Engineer: The target is a plant C2 calcium/lipid-binding phosphoribosyltransferase family protein, possibly a single domain of it: MPFLYVRIVKAKISNPDADSSFCAKLVIGTHSTKTKSQAANKECDQVFTFDKEGLNSASLEVSIRAEKKVSDKDATEEISAGTVSFDLQEVPKRVPLDSPLAPQWYSLEGEGSPGNHIMLSVWVPRPMRLFRRRGSLIPAG

The starting binder is a nanobody, numbered sequentially like the target: QVQLVESGGGLVQAGGSLRLSCAASGFTSSPGRMAWYRQAPGKEREWVAAIDMYTGSTKYADSVKGRFTISRDNAKNTVYLQMNSLKPEDTAVYYCYVRSFPAYWGQGTQVTVSA

Computed backbone of the complex, before any changes:
Amino acid sequence: MPFLYVRIVKAKISNPDADSSFCAKLVIGTHSTKTKSQAANKECDQVFTFDKEGLNSASLEVSIRAEKKVSDKDATEEISAGTVSFDLQEVPKRVPLDSPLAPQWYSLEGEGSPGNHIMLSVWVPRPMRLFRRRGSLIPAG
Amino acid sequence: QVQLVESGGGLVQAGGSLRLSCAASGFTSSPGRMAWYRQAPGKEREWVAAIDMYTGSTKYADSVKGRFTISRDNAKNTVYLQMNSLKPEDTAVYYCYVRSFPAYWGQGTQVTVSA
């Protein structure tokens, strides 16, 4: 059962030359995942889940990497666009499945961050005991 | 109803010091992470420093390390930015920022460092 949900909606990257795209790297301790490359300033709306087992950190770090074309070549260069981190103790908990948190804009910190923001939400869901306790089983389960 | 109130800005000569304050009110629970950002004329708003209000852990932008110190008073939900060895390039509007759900900005306080 997923312990933590992260919804990445879009990034605002203030590089005015940006035909750029971005990816987000999500890290909890030694576990990491990375979004697919997305166009900057457009909605991408990706949801990620993390299980509680095997986690060895009290924080989630979201790092934004801008991808920049190197002239007319096939090469791309990744540039830090900043980070945002959340203490897992602060993350909203017991969020109902039918009323997920609205995503919010967060300003980025660190190297490369000036002018950059990420729209995301992060939460711990309410346990699903009511559906399983009443005895109607999902056929595949 | 949430309010962030900055104070302590002003005019100072290079090499001087200033102390900024940001008082947070109207939150249902104490903010967990507070930060300072600044915006110089013609530039993007940039991160300066952050503090975890529970642990006291701090982080700083490379441009201010060793000169600026962020600190907290949890009883007042207030953070401070002690700015020493000020340079003209520190001239900016300084903003208080609370990274909560949702995030909030203060209105800003002007810092001007003359040569």

Analyst: Every structure and effect here is computed from a model of the interface, not measured.

Engineer: Does the binder mutation R99Q, in CDR3, hurt binding?

Analyst: Yes, predicted binding suffers badly. Arg99 lies against the target's Val84, Phe86 and Tyr106, hydrogen-bonds to the Ser85 backbone and forms a salt bridge with Glu109. Neutral glutamine cannot make that bridge, and no reliable binding pose emerges in this design.

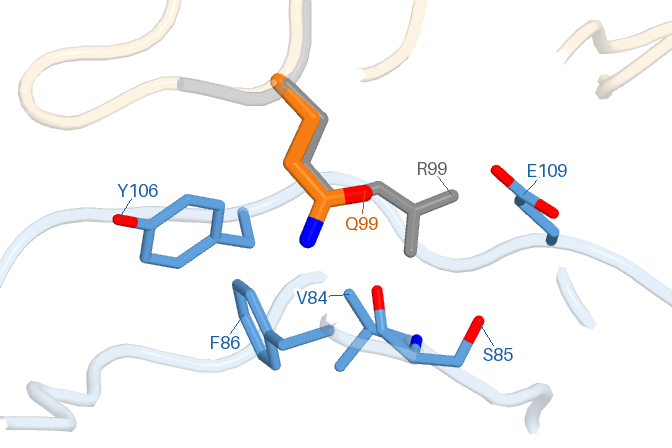
R99Q overlaid on the earlier pose near target Phe86, Tyr106 and Glu109, with the old side chain gray, the new one orange and target residues blue. In every panel, a dashed line is a polar contact in that particular model; some don't hold up in repeat predictions, and the text doesn't count them.

Engineer: Does R99K favour binding or disfavour it?

Analyst: It strongly disfavours it in the prediction. Lysine keeps the charge, yet the binder's placement is again uncertain. Charge alone seems insufficient, perhaps because lysine lacks arginine's flat, hydrogen-bonding tip.

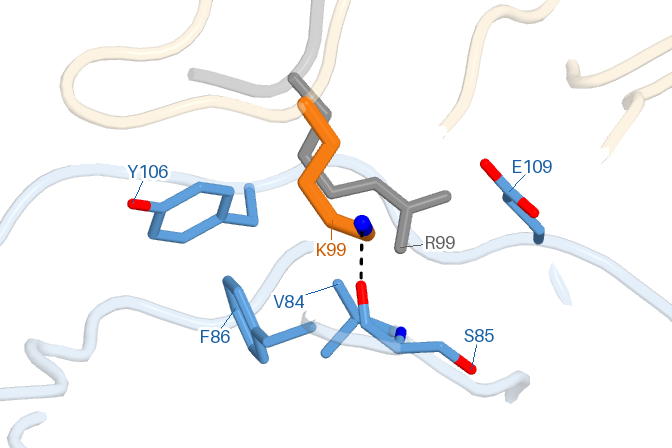
R99K with target Val84, Ser85, Phe86, Tyr106 and Glu109.

Engineer: Does F101T, also in CDR3, weaken the interaction?

Analyst: Yes, the modelled interaction weakens sharply. The binder's Phe101 rests on a largely hydrophobic patch formed by the target's Phe86, Glu90, Val91 and Pro92. Small, polar threonine probably cannot cover it, and no dependable pose remains.

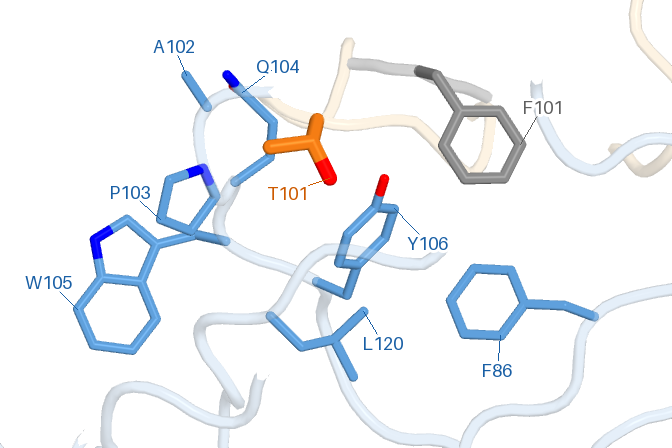
F101T overlaid on the earlier pose, near target Phe86, Gln104 and Tyr106.

Engineer: What is the expected outcome of Y97N, at the base of CDR3?

Analyst: Probably much diminished binding. Tyr97 hydrogen-bonds to the backbone of the target's Ser107. Asparagine is polar too, but likely too short to reach, and the model cannot place the binder with confidence.

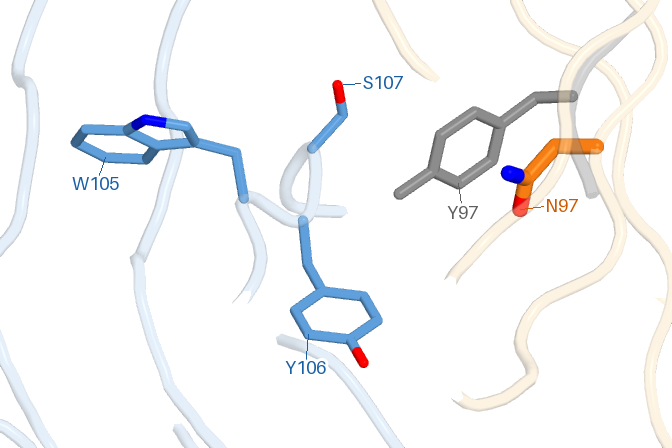
Y97N with target Trp105, Tyr106 and Ser107.

Engineer: Does combining G32S in CDR1 with A103P in CDR3 sacrifice binding strength?

Analyst: No, predicted strength improves. Gly32 only grazes the target's Glu90, whereas serine sits against it and hydrogen-bonds to it. Pro103 keeps alanine's contact with target Tyr106, adds Gln104 and may stiffen the loop. Either could be responsible, and both enter the working design.

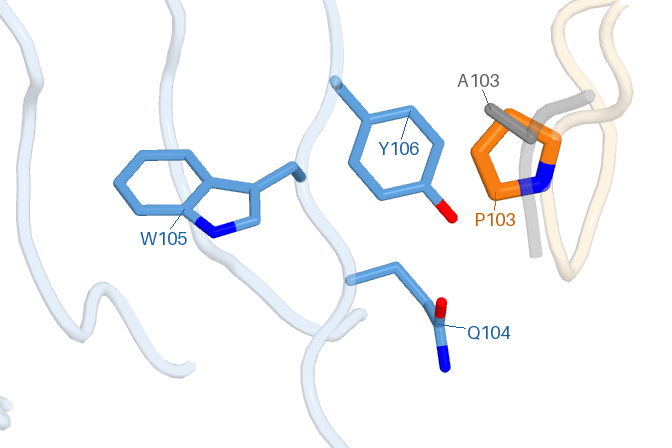
A103P with target Gln104, Trp105 and Tyr106.

Engineer: Where does S30R, in CDR1, land relative to the working design?

Analyst: Above it in the prediction, so Arg30 is kept. Both serine and arginine merely brush the target's Glu90, so direct contacts don't explain the gain. Longer-range attraction to that acidic residue is a possibility.

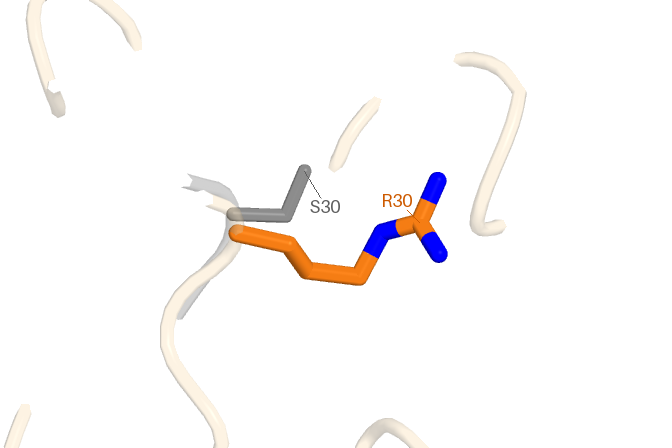
S30R, with no target residue near enough to be drawn.

Engineer: Does R99Q together with F101A hurt binding?

Analyst: Yes, predicted binding drops steeply. The pair removes Arg99's bridge to target Glu109 and the ring covering the hydrophobic patch, which now includes target Val122. No trustworthy pose results, and the blame cannot be divided.

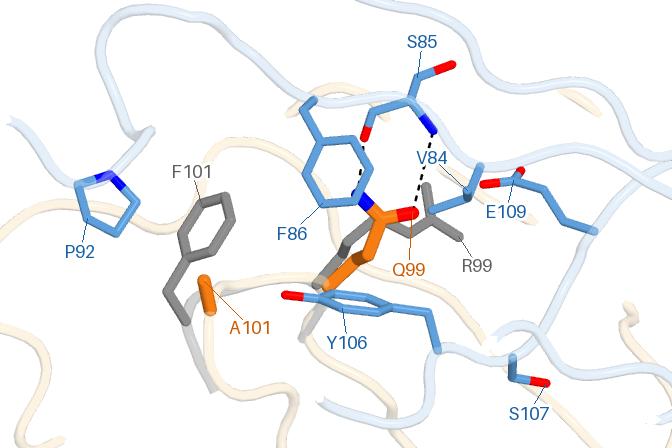
R99Q and F101A with target Phe86, Pro92, Tyr106 and Glu109.

Engineer: Do Y97L and S100A, both in CDR3, favour binding or disfavour it?

Analyst: They are predicted to disfavour it heavily. Leucine cannot make Tyr97's hydrogen bond to target Ser107, and Ala100 loses Ser100's backbone bond to Tyr106. The pose shifts: the binder's Ser32 trades Glu90 for Asp87, and its Tyr37 trades the Ser107 backbone for Glu109. Those new bonds apparently fail to compensate.

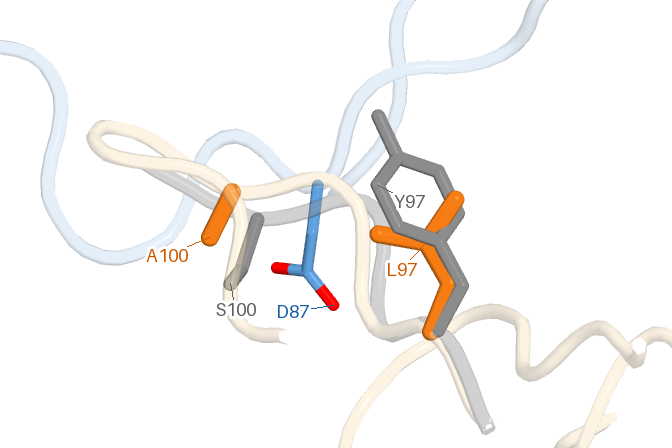
Y97L and S100A near target Asp87, with the old binder overlaid on the new pose.

Engineer: Does F101W weaken the interaction?

Analyst: Yes, the computed interaction is far weaker. Tryptophan still meets the target's Phe86, Val91 and Pro92, but exchanges Glu90 and Val122 for Tyr106, and the binder's Arg99 loses its bridge to Glu109. The larger ring seems to fit the patch less well.

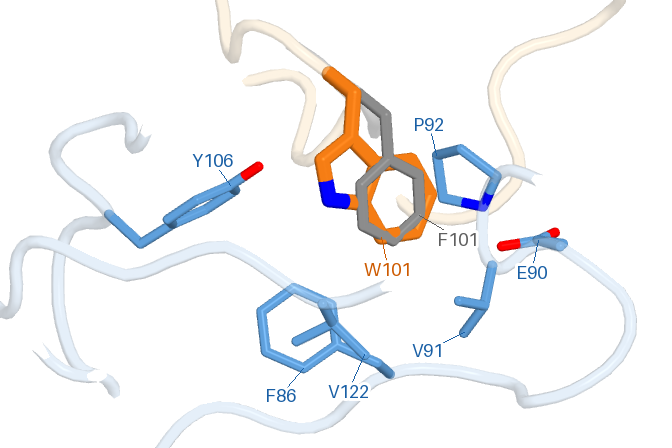
F101W with target Phe86, Val91, Pro92, Tyr106 and Val122.

Engineer: What is the expected outcome of Y54R, in CDR2, combined with R99Q?

Analyst: Probably improved binding, and both join the working design. Tyr54 has no consistent target contact, while Arg54 forms a salt bridge with Asp87 and leans on Gln89. Gln99 gives up target Glu109 and Val84, but stays against Phe86 and Tyr106 and bonds to the Ser85 backbone.

Elsewhere, the binder's Arg30 now bridges to Glu90 as Ser32 loses its hydrogen bonds there, Tyr37 bonds to Ser107, and Asp52 comes close to the like-charged Asp87. Since R99Q alone fares badly in the starting design, the new salt bridges plausibly make glutamine acceptable, though neither mutation is isolated here.

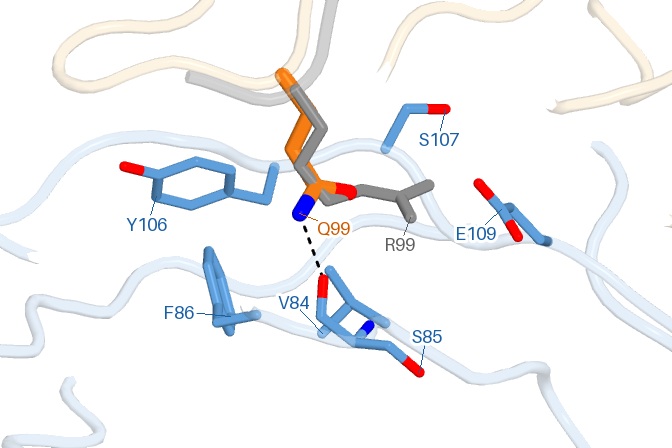
R99Q with target Ser85, Phe86, Tyr106 and Glu109.

Engineer: Does S32A sacrifice binding strength?

Analyst: No, predicted strength is preserved. Alanine touches the target's Glu90 as serine does, and serine no longer hydrogen-bonds there, so its hydroxyl seems dispensable. With no clear gain, Ser32 stays.

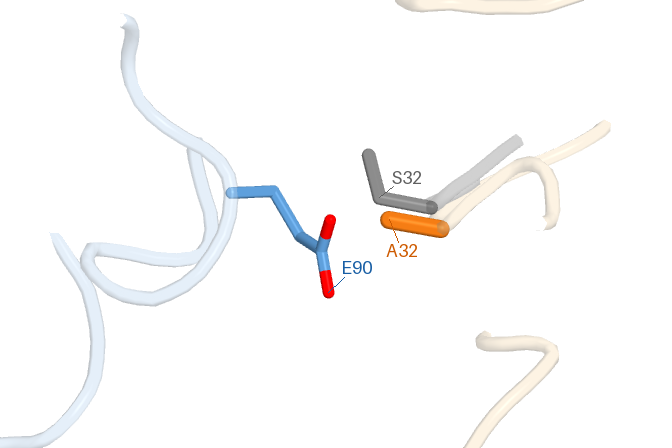
S32A with target Glu90.

Engineer: Where does D52F, in CDR2, land against the working design?

Analyst: On par, as modelled. Phenylalanine removes the like-charge pairing with target Asp87 and lies against Ser59, Ser85, Phe86 and Asp87, while the binder's Lys59 gains a salt bridge to Glu61. These attractive-looking contacts don't account for the flat result, and Asp52 stays.

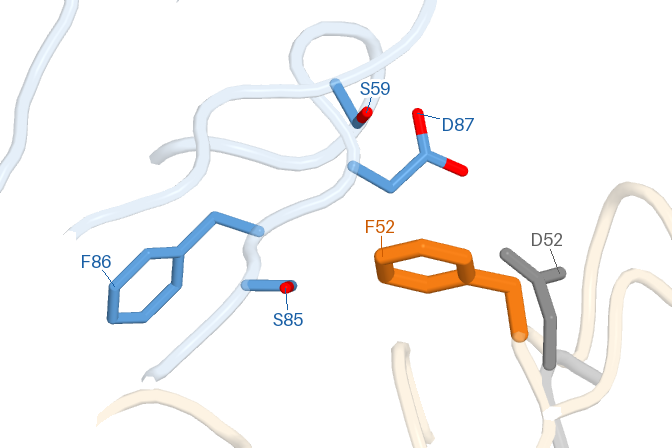
D52F with target Ser59, Ser85, Phe86 and Asp87.

Engineer: Does R30K with F101V hurt binding?

Analyst: Yes, predicted binding is much worse. Lys30 loses arginine's salt bridge to target Glu90. Val101 retains Phe86 and Pro92 but no longer reaches Val91 or Val122. The binder's Ser32 regains hydrogen bonds to Glu90, while Ser100 loses its bond to Tyr106. Either mutation could contribute.

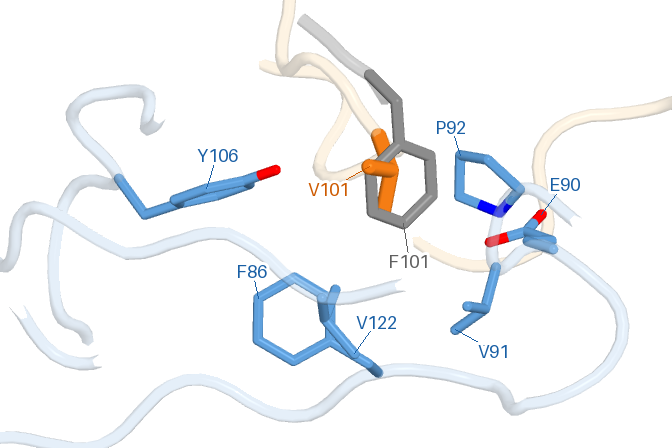
F101V with target Phe86, Val91, Pro92 and Val122.

Engineer: Do Y97F and F101V together favour binding or disfavour it?

Analyst: The prediction strongly disfavours them and offers no credible pose. Phe97 keeps the ring but lacks the hydroxyl for bonding to target Ser107, and valine offers the hydrophobic patch less surface. The pairing leaves the hydroxyl's own worth unresolved.

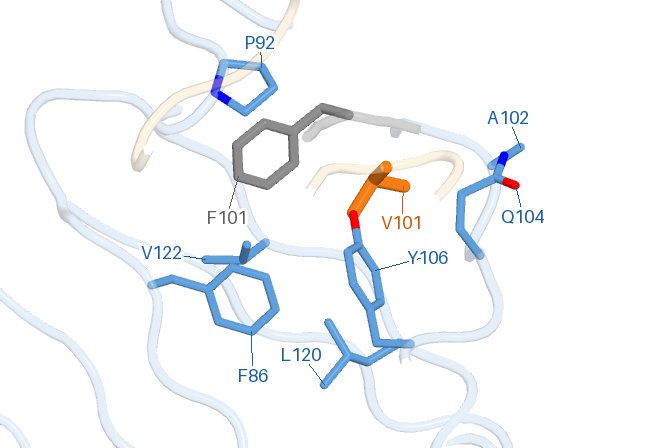
F101V overlaid on the earlier pose, near target Phe86, Pro92 and Val122.

Engineer: Does Y97L with F101W weaken the interaction?

Analyst: Yes, greatly, according to the model. Leu97 loses hold of target Ser107. Trp101 hydrogen-bonds to Tyr106 and touches Glu90, but misses Val122. The binder's Arg54 gains a bond to Gln89, yet its Arg30 bridge to Glu90 and Tyr37 bond to Ser107 disappear.

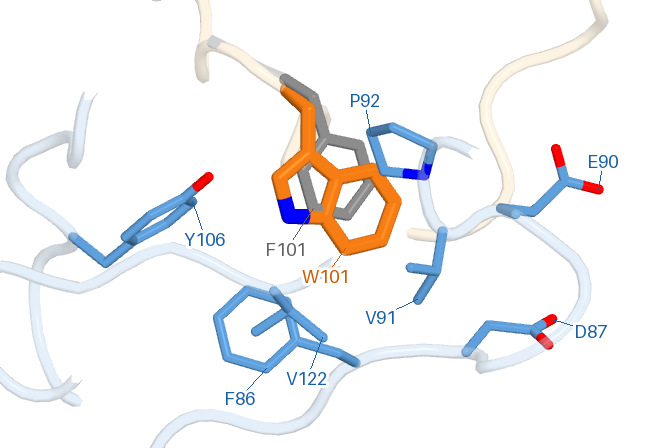
F101W with target Phe86, Glu90, Tyr106 and Val122.

Engineer: What is the expected outcome of Y97L with F101Y?

Analyst: Probably far poorer binding. Tyr101 keeps phenylalanine's contacts with the target patch, but Leu97 again has no stable partner. The binder's Arg30 bridge and the bonds from Tyr37 to Ser107 and Ser100 to Tyr106 also go. That points towards position 97, without clearing Tyr101.

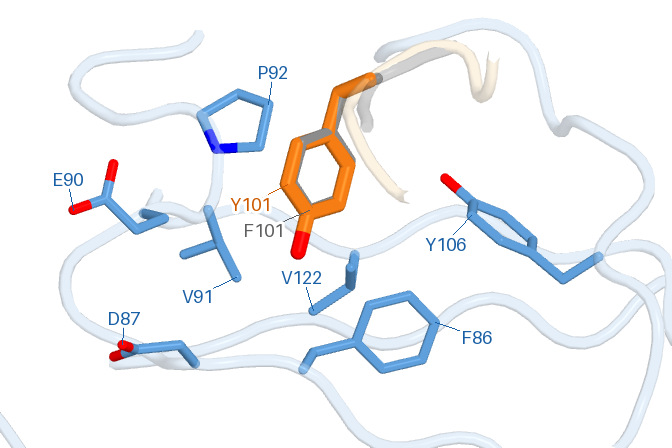
F101Y with target Phe86, Val91, Pro92 and Val122.

Engineer: Does Y97L with P102A, in CDR3, sacrifice binding strength?

Analyst: Yes, a great deal of predicted strength goes. Leu97 lets go of target Ser107, and Ala102 only skims Gln104, where proline sits snugly. The binder's Ser32 and Trp47 gain hydrogen bonds to Glu90 and Glu109 respectively, but the Arg30 bridge and Tyr37's bond to Ser107 vanish again. Losing Tyr97 may unsettle the wider interface, though proline's share is unknown.

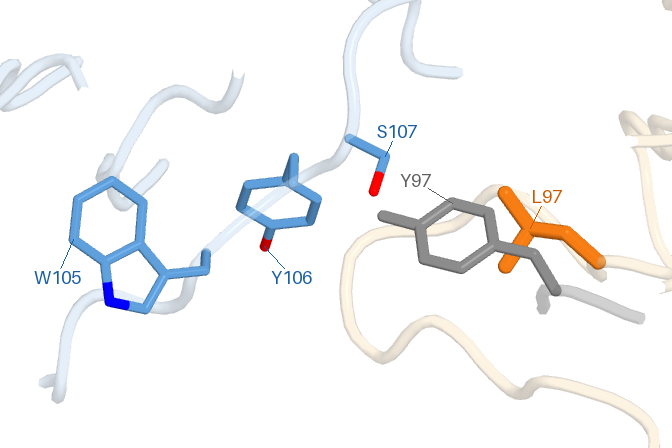
Y97L with target Trp105, Tyr106 and Ser107.

Engineer: Which design comes out best overall?

Analyst: The one carrying S30R, G32S, Y54R, R99Q and A103P. It has a confidently modelled interface and is predicted to bind far better than the start: QVQLVESGGGLVQAGGSLRLSCAASGFTSRPSRMAWYRQAPGKEREWVAAIDMRTGSTKYADSVKGRFTISRDNAKNTVYLQMNSLKPEDTAVYYCYVQSFPPYWGQGTQVTVSA

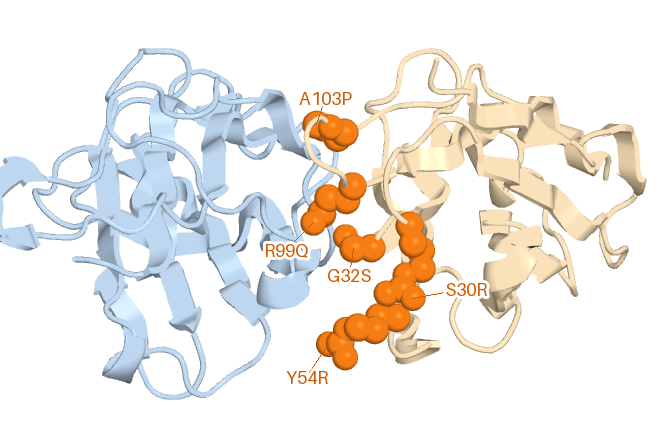
The final complex, with the target pale blue, the binder pale orange and side chains that differ from the start as orange spheres.

Engineer: What does this target want from a binder?

Analyst: The predictions favour Phe101 on the target's Phe86, Val91, Pro92 and Val122, and Tyr97 reaching the Ser107 backbone. Every variant replacing either fares far worse, though most carry a second mutation. They also favour arginines facing the target's acidic residues: Arg30 at Glu90 and Arg54 at Asp87, alongside the unchanged Arg33 at Glu109.

The binder's Ser100, Pro102 and Pro103 line target Gln104 and Tyr106. Its framework residues Tyr37, Trp47 and Trp105 cover the stretch from Ser107 to Gly110, and residues 44 to 46 meet Pro114 and Gly115, though these framework positions are untested.

Position 32 accepts serine or alanine, and 52 aspartate or phenylalanine. Position 99 depends on context, with glutamine succeeding only in the company of Arg54. The predictions argue against shrinking or enlarging Phe101, shortening Tyr97, treating lysine as interchangeable with arginine, or assuming that extra contacts mean tighter binding.